Substitutions in a minibinder against a MaoC-like domain-containing protein

A tryptophan on an edge strand of the target, a MaoC-like domain-containing protein, lay where a strand and a helix of an 87-residue minibinder both met the site. All structures and outcomes described here were computed by structure prediction, and binding was never measured.

Target sequence: MKFADLRAGMVITGGPLQVTEAEILEFARKFDPQWFHTDVQRAAEGRWGGLIASGWHTCALAMRMAVDAILHDSESFGSPGLGEVSWRVPVRPGDTLTLHARVQGARVSASRNDLGIVNWAWVVDNQHGETVLELDATSLFDLSGDS

Starting binder sequence: SEVVRRFEASAGGITVTVEEFDDGSVRARFSNEDPDEDSPNGHDVFMMQLMMGAQLYDAMAADGDDEQIQRFLQEQLEELVERLESS

The predicted pose of the binder on its target:
Amino acid sequence: MKFADLRAGMVITGGPLQVTEAEILEFARKFDPQWFHTDVQRAAEGRWGGLIASGWHTCALAMRMAVDAILHDSESFGSPGLGEVSWRVPVRPGDTLTLHARVQGARVSASRNDLGIVNWAWVVDNQHGETVLELDATSLFDLSGDS
Amino acid sequence: SEVVRRFEASAGGITVTVEEFDDGSVRARFSNEDPDEDSPNGHDVFMMQLMMGAQLYDAMAADGDDEQIQRFLQEQLEELVERLESS
Repeated sequence: MKFADLRAGMVITGGPLQVTEAEILEFARKFDPQWFHTDVQRAAEGRWGGLIASGWHTCALAMRMAVDAILHDSESFGSPGLGEVSWRVPVRPGDTLTLHARVQGARVSASRNDLGIVNWAWVVDNQHGETVLELDATSLFDLSGDS
Repeated sequence: SEVVRRFEASAGGITVTVEEFDDGSVRARFSNEDPDEDSPNGHDVFMMQLMMGAQLYDAMAADGDDEQIQRFLQEQLEELVERLESS
């Protein structure tokens, strides 16, 4: 989507994206090899009652859905950051995730006419309607190529 | 849900509050005393904040020691501020 397509009150949907046990193991073995992300048998006996995805993997899945639905063909080039992020419900093998990105505001910078600014909230839900991850953030769009 | 643990750190005008709830959920909140949302500085700030939050989530999930979590939070926030000031 282009910056000009984004308006306050819009909700863009990303996914669905199914998460497999093999993907959870692959990611965690490389980036977050804690036992409750990598050891299926031990995780089943632990406090989580089964394997859960790394919190980093959950963020990567959210970003993948946002890229696929919104950002990959956009003027997006960075972010000054996020205000709040919550990990609510863990991601488990076989979960199907959906992203809902609500545009809170979209404006051209008052001081830089080549800078687009989007404030939005991202919510990732599983197949049961439970919130897995939620955040609010600002994204920057390079408008210098617009005529 | 009720907060069962809470950690707070401040550096460079930024405050981070991290709360663990009795259902196992974790919330990280970043606040800035002098925000500049128009600035293109800190191009990877979003990713750094997510990485910090995910590491804290995992530490809390493993029942990490409160003193270790607080120290990690303070160190990571100071590193973030240093990178923002050097960009």

The binder's third strand paired with the backbone of that tryptophan, W87, and of target G83 and V85. Its first helix ran from a hydrophobic pocket around target L82, past W56, to F36. Each mutant was made from the best design so far, called the parent, and compared with it.

The double mutant S25G A61L was predicted to bind more tightly and became the parent. At the helix end, binder L61 kept the alanine's contacts with target F36 and W48, reached I52 and added a backbone hydrogen bond to W48. In the strand, binder G25 largely gave up contact with target R88. Fuller hydrophobic packing by leucine was a plausible cause, although neither substitution was tested alone.

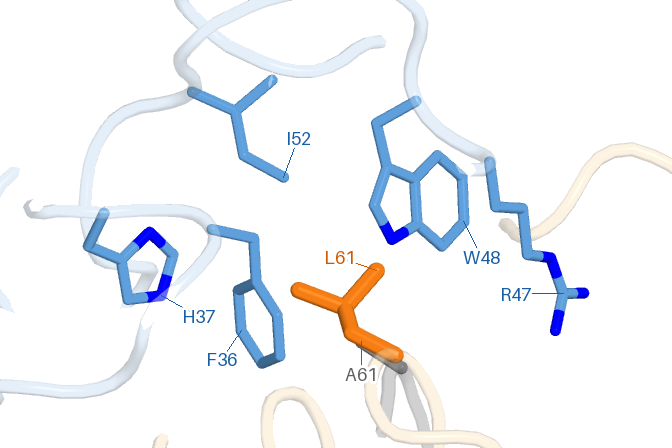
Binder A61L beside target F36, W48 and I52, with the old side chain gray, the new one orange and target residues blue. Each close-up shows one of several predicted models, with close polar atoms joined by dashes; the text goes by what most predictions agree on, which may be fewer bonds.

With R27I and E37Y, the modelled interaction became much weaker, and both were discarded. In the parent, R27 on the strand formed a salt bridge with target E84, and E37 in the following loop formed one with target R107. The mutant could not be placed reliably, so its contacts offered no explanation.

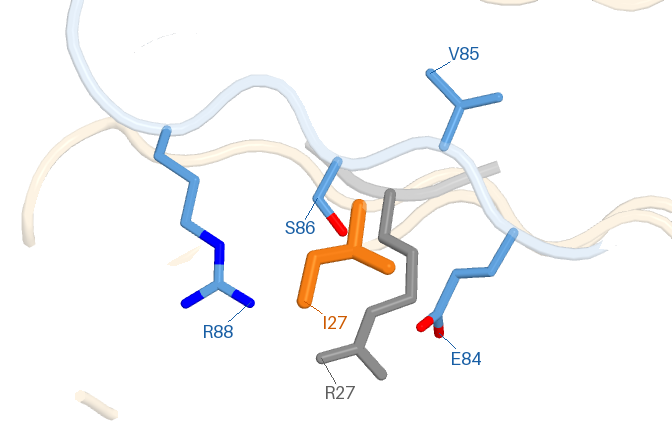
Binder R27I near target E84, S86 and R88.

A28V was predicted to be beneficial and was kept. This strand residue retained its backbone hydrogen bond with target V85, while binder R27 lost its salt bridge to target E84. No new contact explained the gain, which may have reflected valine's preference for strands.

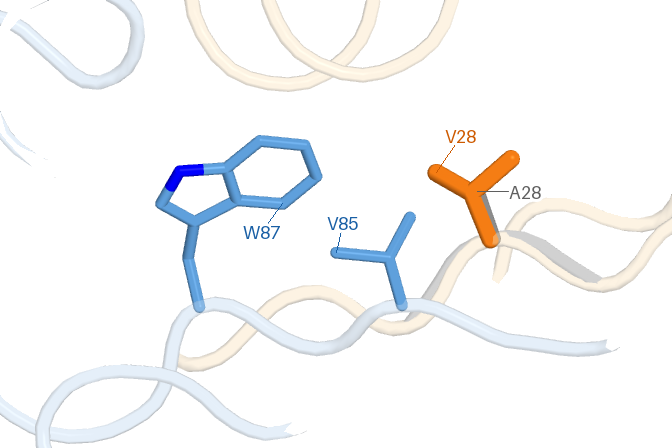
Binder A28V with target V85 and W87.

The M51W G53P mutant came out far behind in the prediction and was dropped. In the parent's helix, M51 rested against target W56 and G53 grazed target W87. The mutant had no dependable placement. Proline may have disrupted the helix, but crowding by tryptophan could not be excluded.

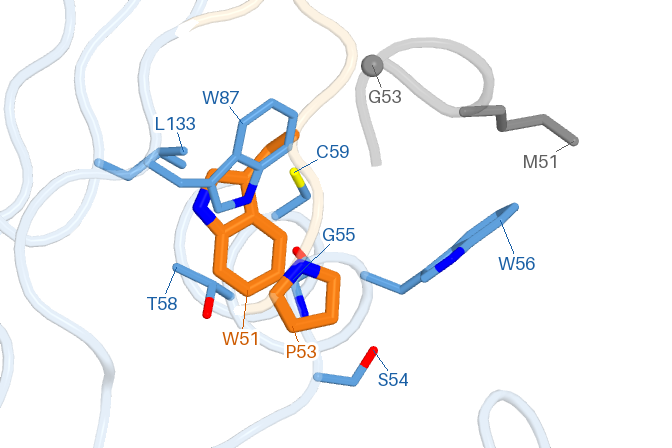
Binder M51W and G53P, laid onto the parent's pose, near target G55, W56, C59 and W87.

G64A strengthened the modelled interaction and was carried forward. Neither glycine nor alanine at this loop position touched the target consistently, so any effect was presumably indirect, perhaps through a less flexible backbone.

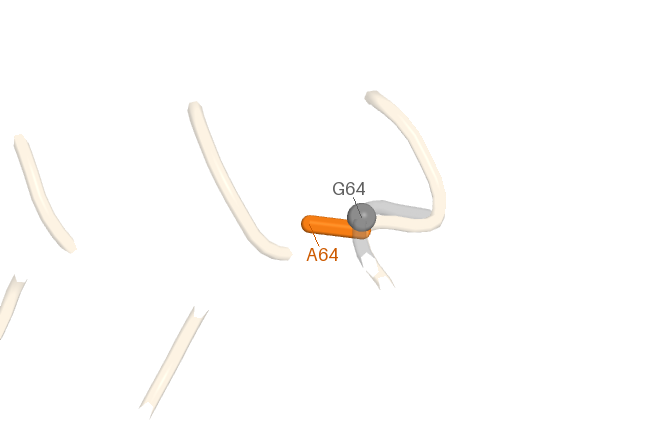
Binder G64A, with no target residue close enough to be drawn.

Together, P35Y and S39N came out ahead in the prediction and entered the parent. Both lay in the loop between strand and helix. Binder Y35 met target P80, whereas the proline had no stable partner, and position 39 exchanged a glancing contact with target L140 for equally light ones with S111 and R112. Binder D38 also gained hydrogen bonds to target S109 and A110. Aromatic rings pack well against proline, but either substitution could have helped seat the loop.

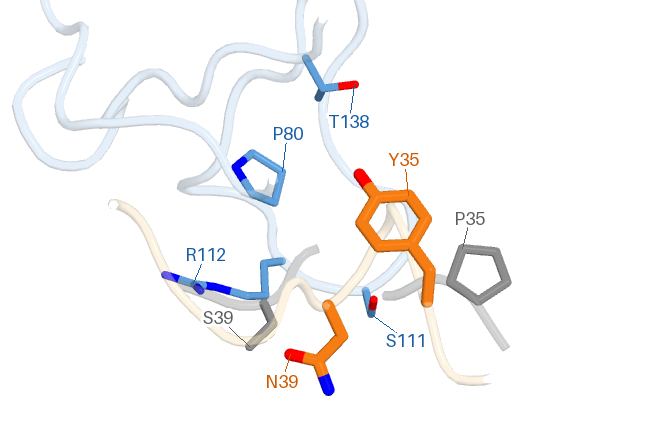
Binder P35Y and S39N with target P80, S111, R112 and T138.

The combination of R27K and E37A was predicted to be neutral and was not adopted. Binder K27 formed a salt bridge with target E84 but lost contact with S86. Binder A37 gave up the glutamate's salt bridge to target R107 and its contacts with I117 and N119, making only a backbone hydrogen bond to R107. Either the glutamate was dispensable or the lysine offset its loss.

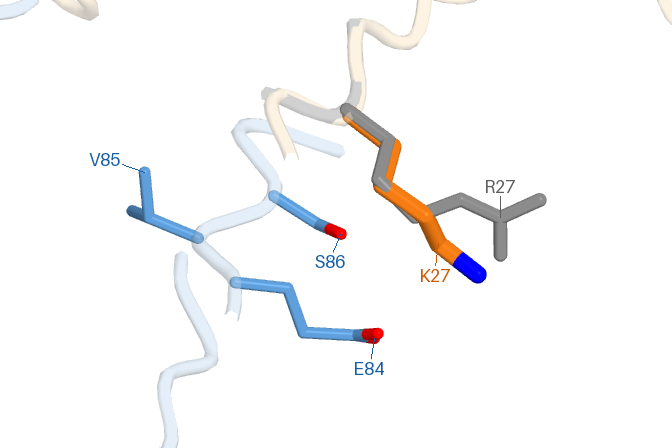
Binder R27K beside target E84, V85 and S86.

A mutant carrying F46L and L50W was predicted to bind much more weakly, and the parent stood. In the hydrophobic pocket, binder L46 lost the phenylalanine's contacts with target M63, L135 and A137. One helical turn away, binder W50 took over target M63 and L135 but left V85. Backbone hydrogen bonds from binder H43 and V45 to target S79 disappeared, suggesting that the redistributed bulk displaced the start of the helix.

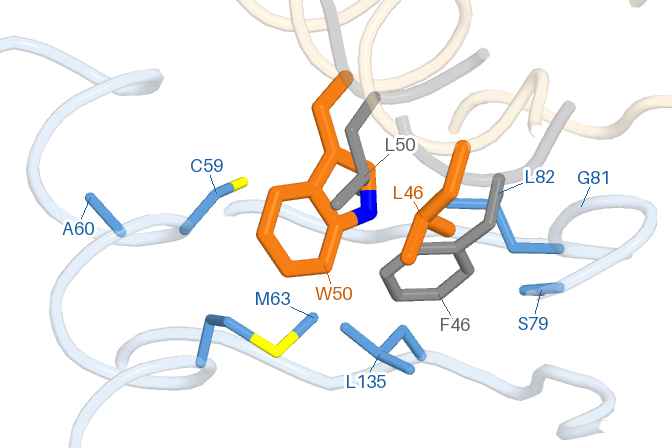
Binder F46L and L50W among target C59, M63, S79, L82 and L135.

F46Y with D58L was strongly deleterious in the prediction and was rejected. Binder Y46 lost target S79, L135 and A137, possibly because its hydroxyl suited the nonpolar pocket poorly. Farther along the helix, binder L58 touched target F36 but could not replace the aspartate's hydrogen bonds to target Q34 and H37. Either change could have caused the decline.

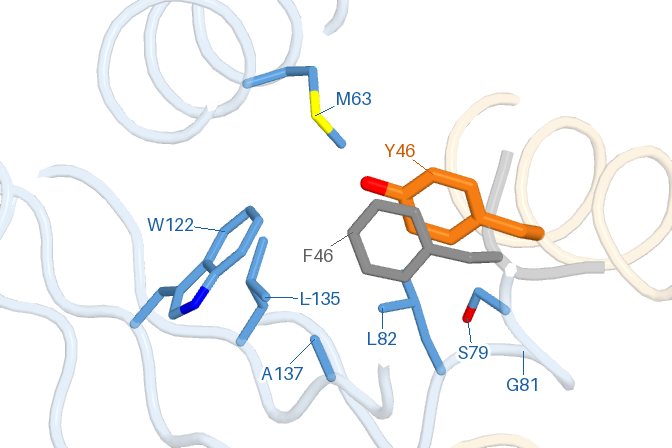
Binder F46Y among target M63, S79, L82, L135 and A137.

When F46M was paired with M51Q, the modelled interaction grew stronger, giving a new parent. Binder M46 lost target M63 but, unlike leucine or tyrosine, still reached L135 and A137. Binder Q51 stayed against target W56, and binder D44 gained a backbone hydrogen bond to target S79. Flexible methionine may have let the helix settle, although the glutamine's contribution was not separated.

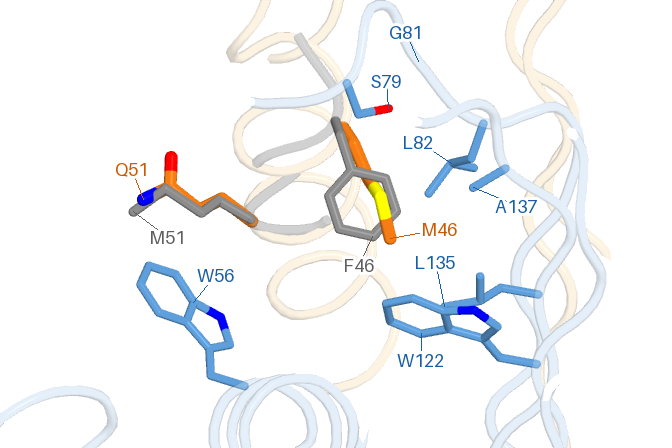
Binder F46M and M51Q with target W56, S79, L82, L135 and A137.

D38T left predicted binding about the same and was not retained. In the loop, threonine lost the aspartate's salt bridge to target R107 and hydrogen bonds to S109 and A110, and lay against L115 instead. Binder N39 gained contacts with target P80 and L140, so new packing may have balanced the lost polar interactions.

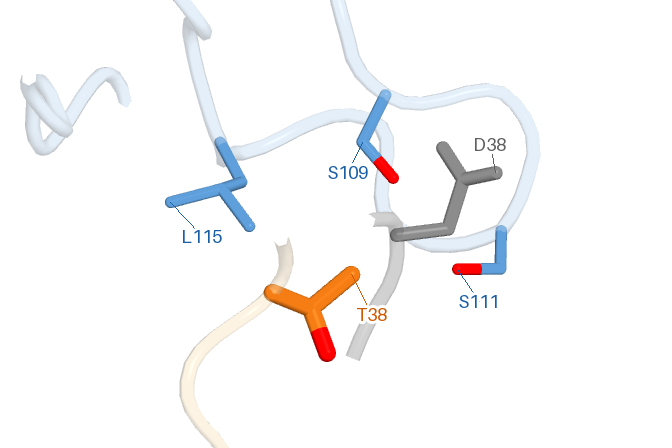
Binder D38T, with the parent laid onto the new pose, near target S109, S111 and L115.

The S1A D58H mutant fell far behind in the prediction and was set aside. Binder position 1 had no lasting target contact in either form. Binder H58 bonded to the backbone of target G55 in place of the aspartate's partner, target H37. Although the aspartate sat near the like charge of target D32, its small size and hydrogen bond may have outweighed that repulsion.

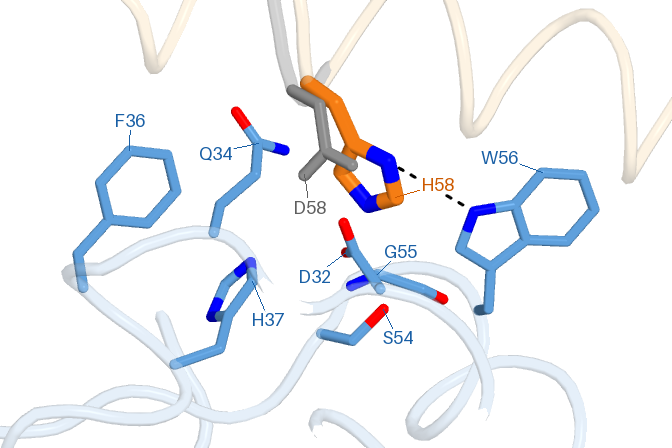
Binder D58H near target D32, Q34, H37 and G55.

R27H plus E37M weakened the modelled interaction, leaving the parent unchanged. Binder H27 hydrogen-bonded to target E84 and S86, while binder M37 touched target P80 and T138 but lost R107, I117 and N119. Binder H43 and D44 also lost their backbone bonds to target S79. Since alanine had been tolerated at position 37, a shifted loop seemed a likelier cause than the missing charge alone.

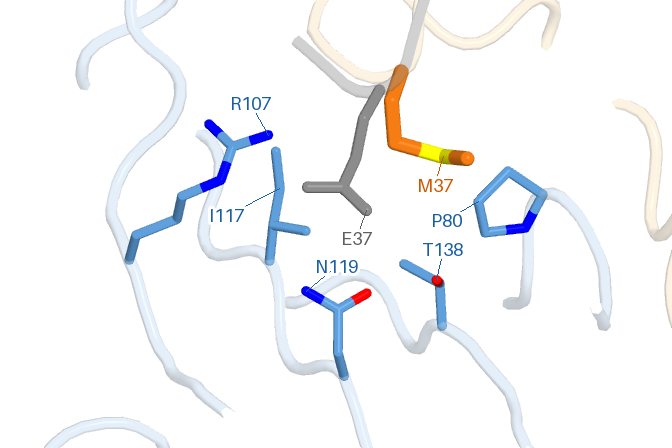
Binder E37M with target P80, R107, I117, N119 and T138.

Introducing F30A and G42M gave much weaker predicted binding, and neither was kept. In the strand, binder A30 lost the ring's packing against target L82 and the backbone bond to G83. In the loop, binder M42 reached target F77, where glycine had only brushed target S79, P80 and L140. Binder E37 also lost its polar partners. A cavity at position 30 or crowding at 42 could have been responsible.

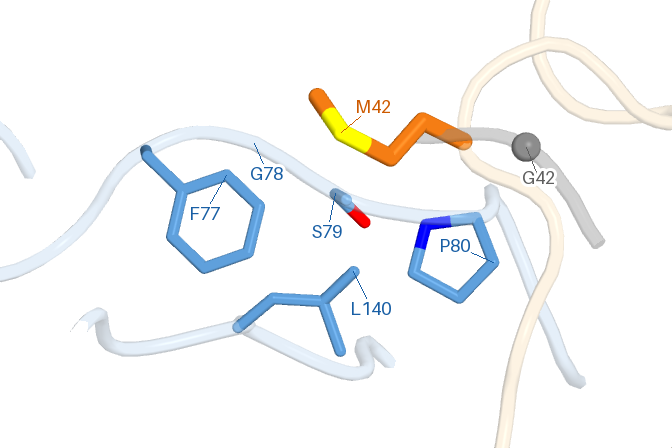
Binder G42M near target F77, S79, P80 and L140.

E37K combined with Y57V was predicted to be highly deleterious and was discarded. Binder K37 made only a backbone hydrogen bond to target R107, as alanine had, but brought a positive charge toward that arginine. In the helix, binder V57 kept target W87 and lost the tyrosine's contact with G55. Repulsion and reduced packing were both plausible causes.

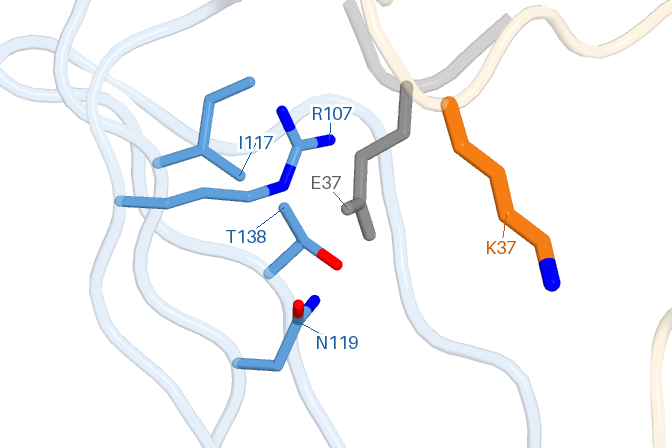
Binder E37K beside target R107, I117, N119 and T138.

G53I made the modelled interaction far weaker and was rejected. Isoleucine pressed against target V85 and W87, where glycine had scarcely reached W87. Meanwhile, binder F30 lost target L82 and binder D38 lost its salt bridge to target R107. The added side chain probably wedged the helix away from its close fit, despite making more local contact.

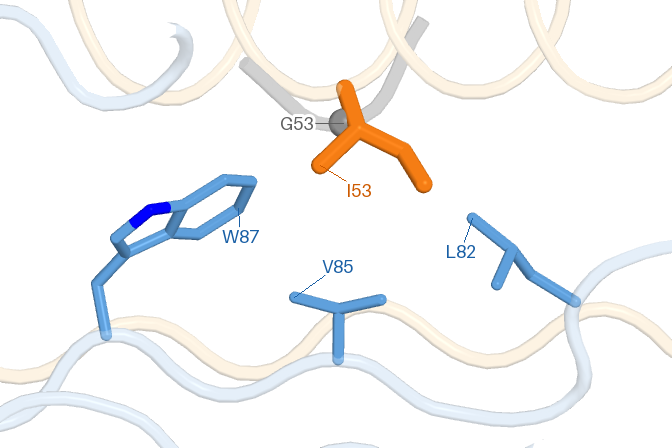
Binder G53I with target L82, V85 and W87.

The best design carried S25G, A28V, P35Y, S39N, F46M, M51Q, A61L and G64A. It was predicted to bind much more tightly than the starting binder, with a confidently modelled interface.

Final binder sequence: SEVVRRFEASAGGITVTVEEFDDGGVRVRFSNEDYDEDNPNGHDVMMMQLQMGAQLYDAMLADADDEQIQRFLQEQLEELVERLESS

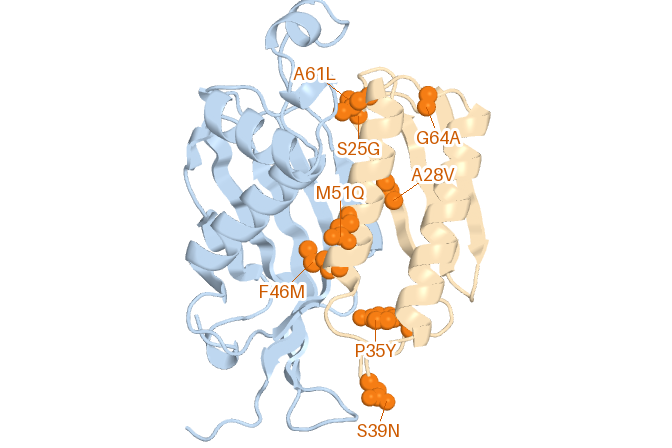
The final complex, with the target pale blue, the binder pale orange and side chains that differ from the start as orange spheres.

Overall, the predictions favored a binder anchored by backbone hydrogen bonds, from positions 26, 28 and 30 to target W87, V85 and G83, and from positions 43 to 45 to target S79. Around target L82 they favored nonpolar binder residues: phenylalanine at 30, methionine at 46 and leucine at 50. The preferred helix had glycine at 53, tyrosine at 57 against target W87, aspartate at 58 for target H37, and leucine at 61 against target F36, W48 and I52. The preferred loop placed an aromatic ring on target P80, while its acidic residues near target R107 each appeared replaceable by a small neutral one.

Valine at binder position 28, alanine at 64 and glycine at 53 were supported by single substitutions, whereas the other side-chain preferences came from pairs and were less certain. With that caveat, the predictions argued against bulk or proline at binder position 53, larger residues at 42 and 50, a large or positive residue at 37, and removing the aspartate at 58 or the aromatic rings at 30 and 57.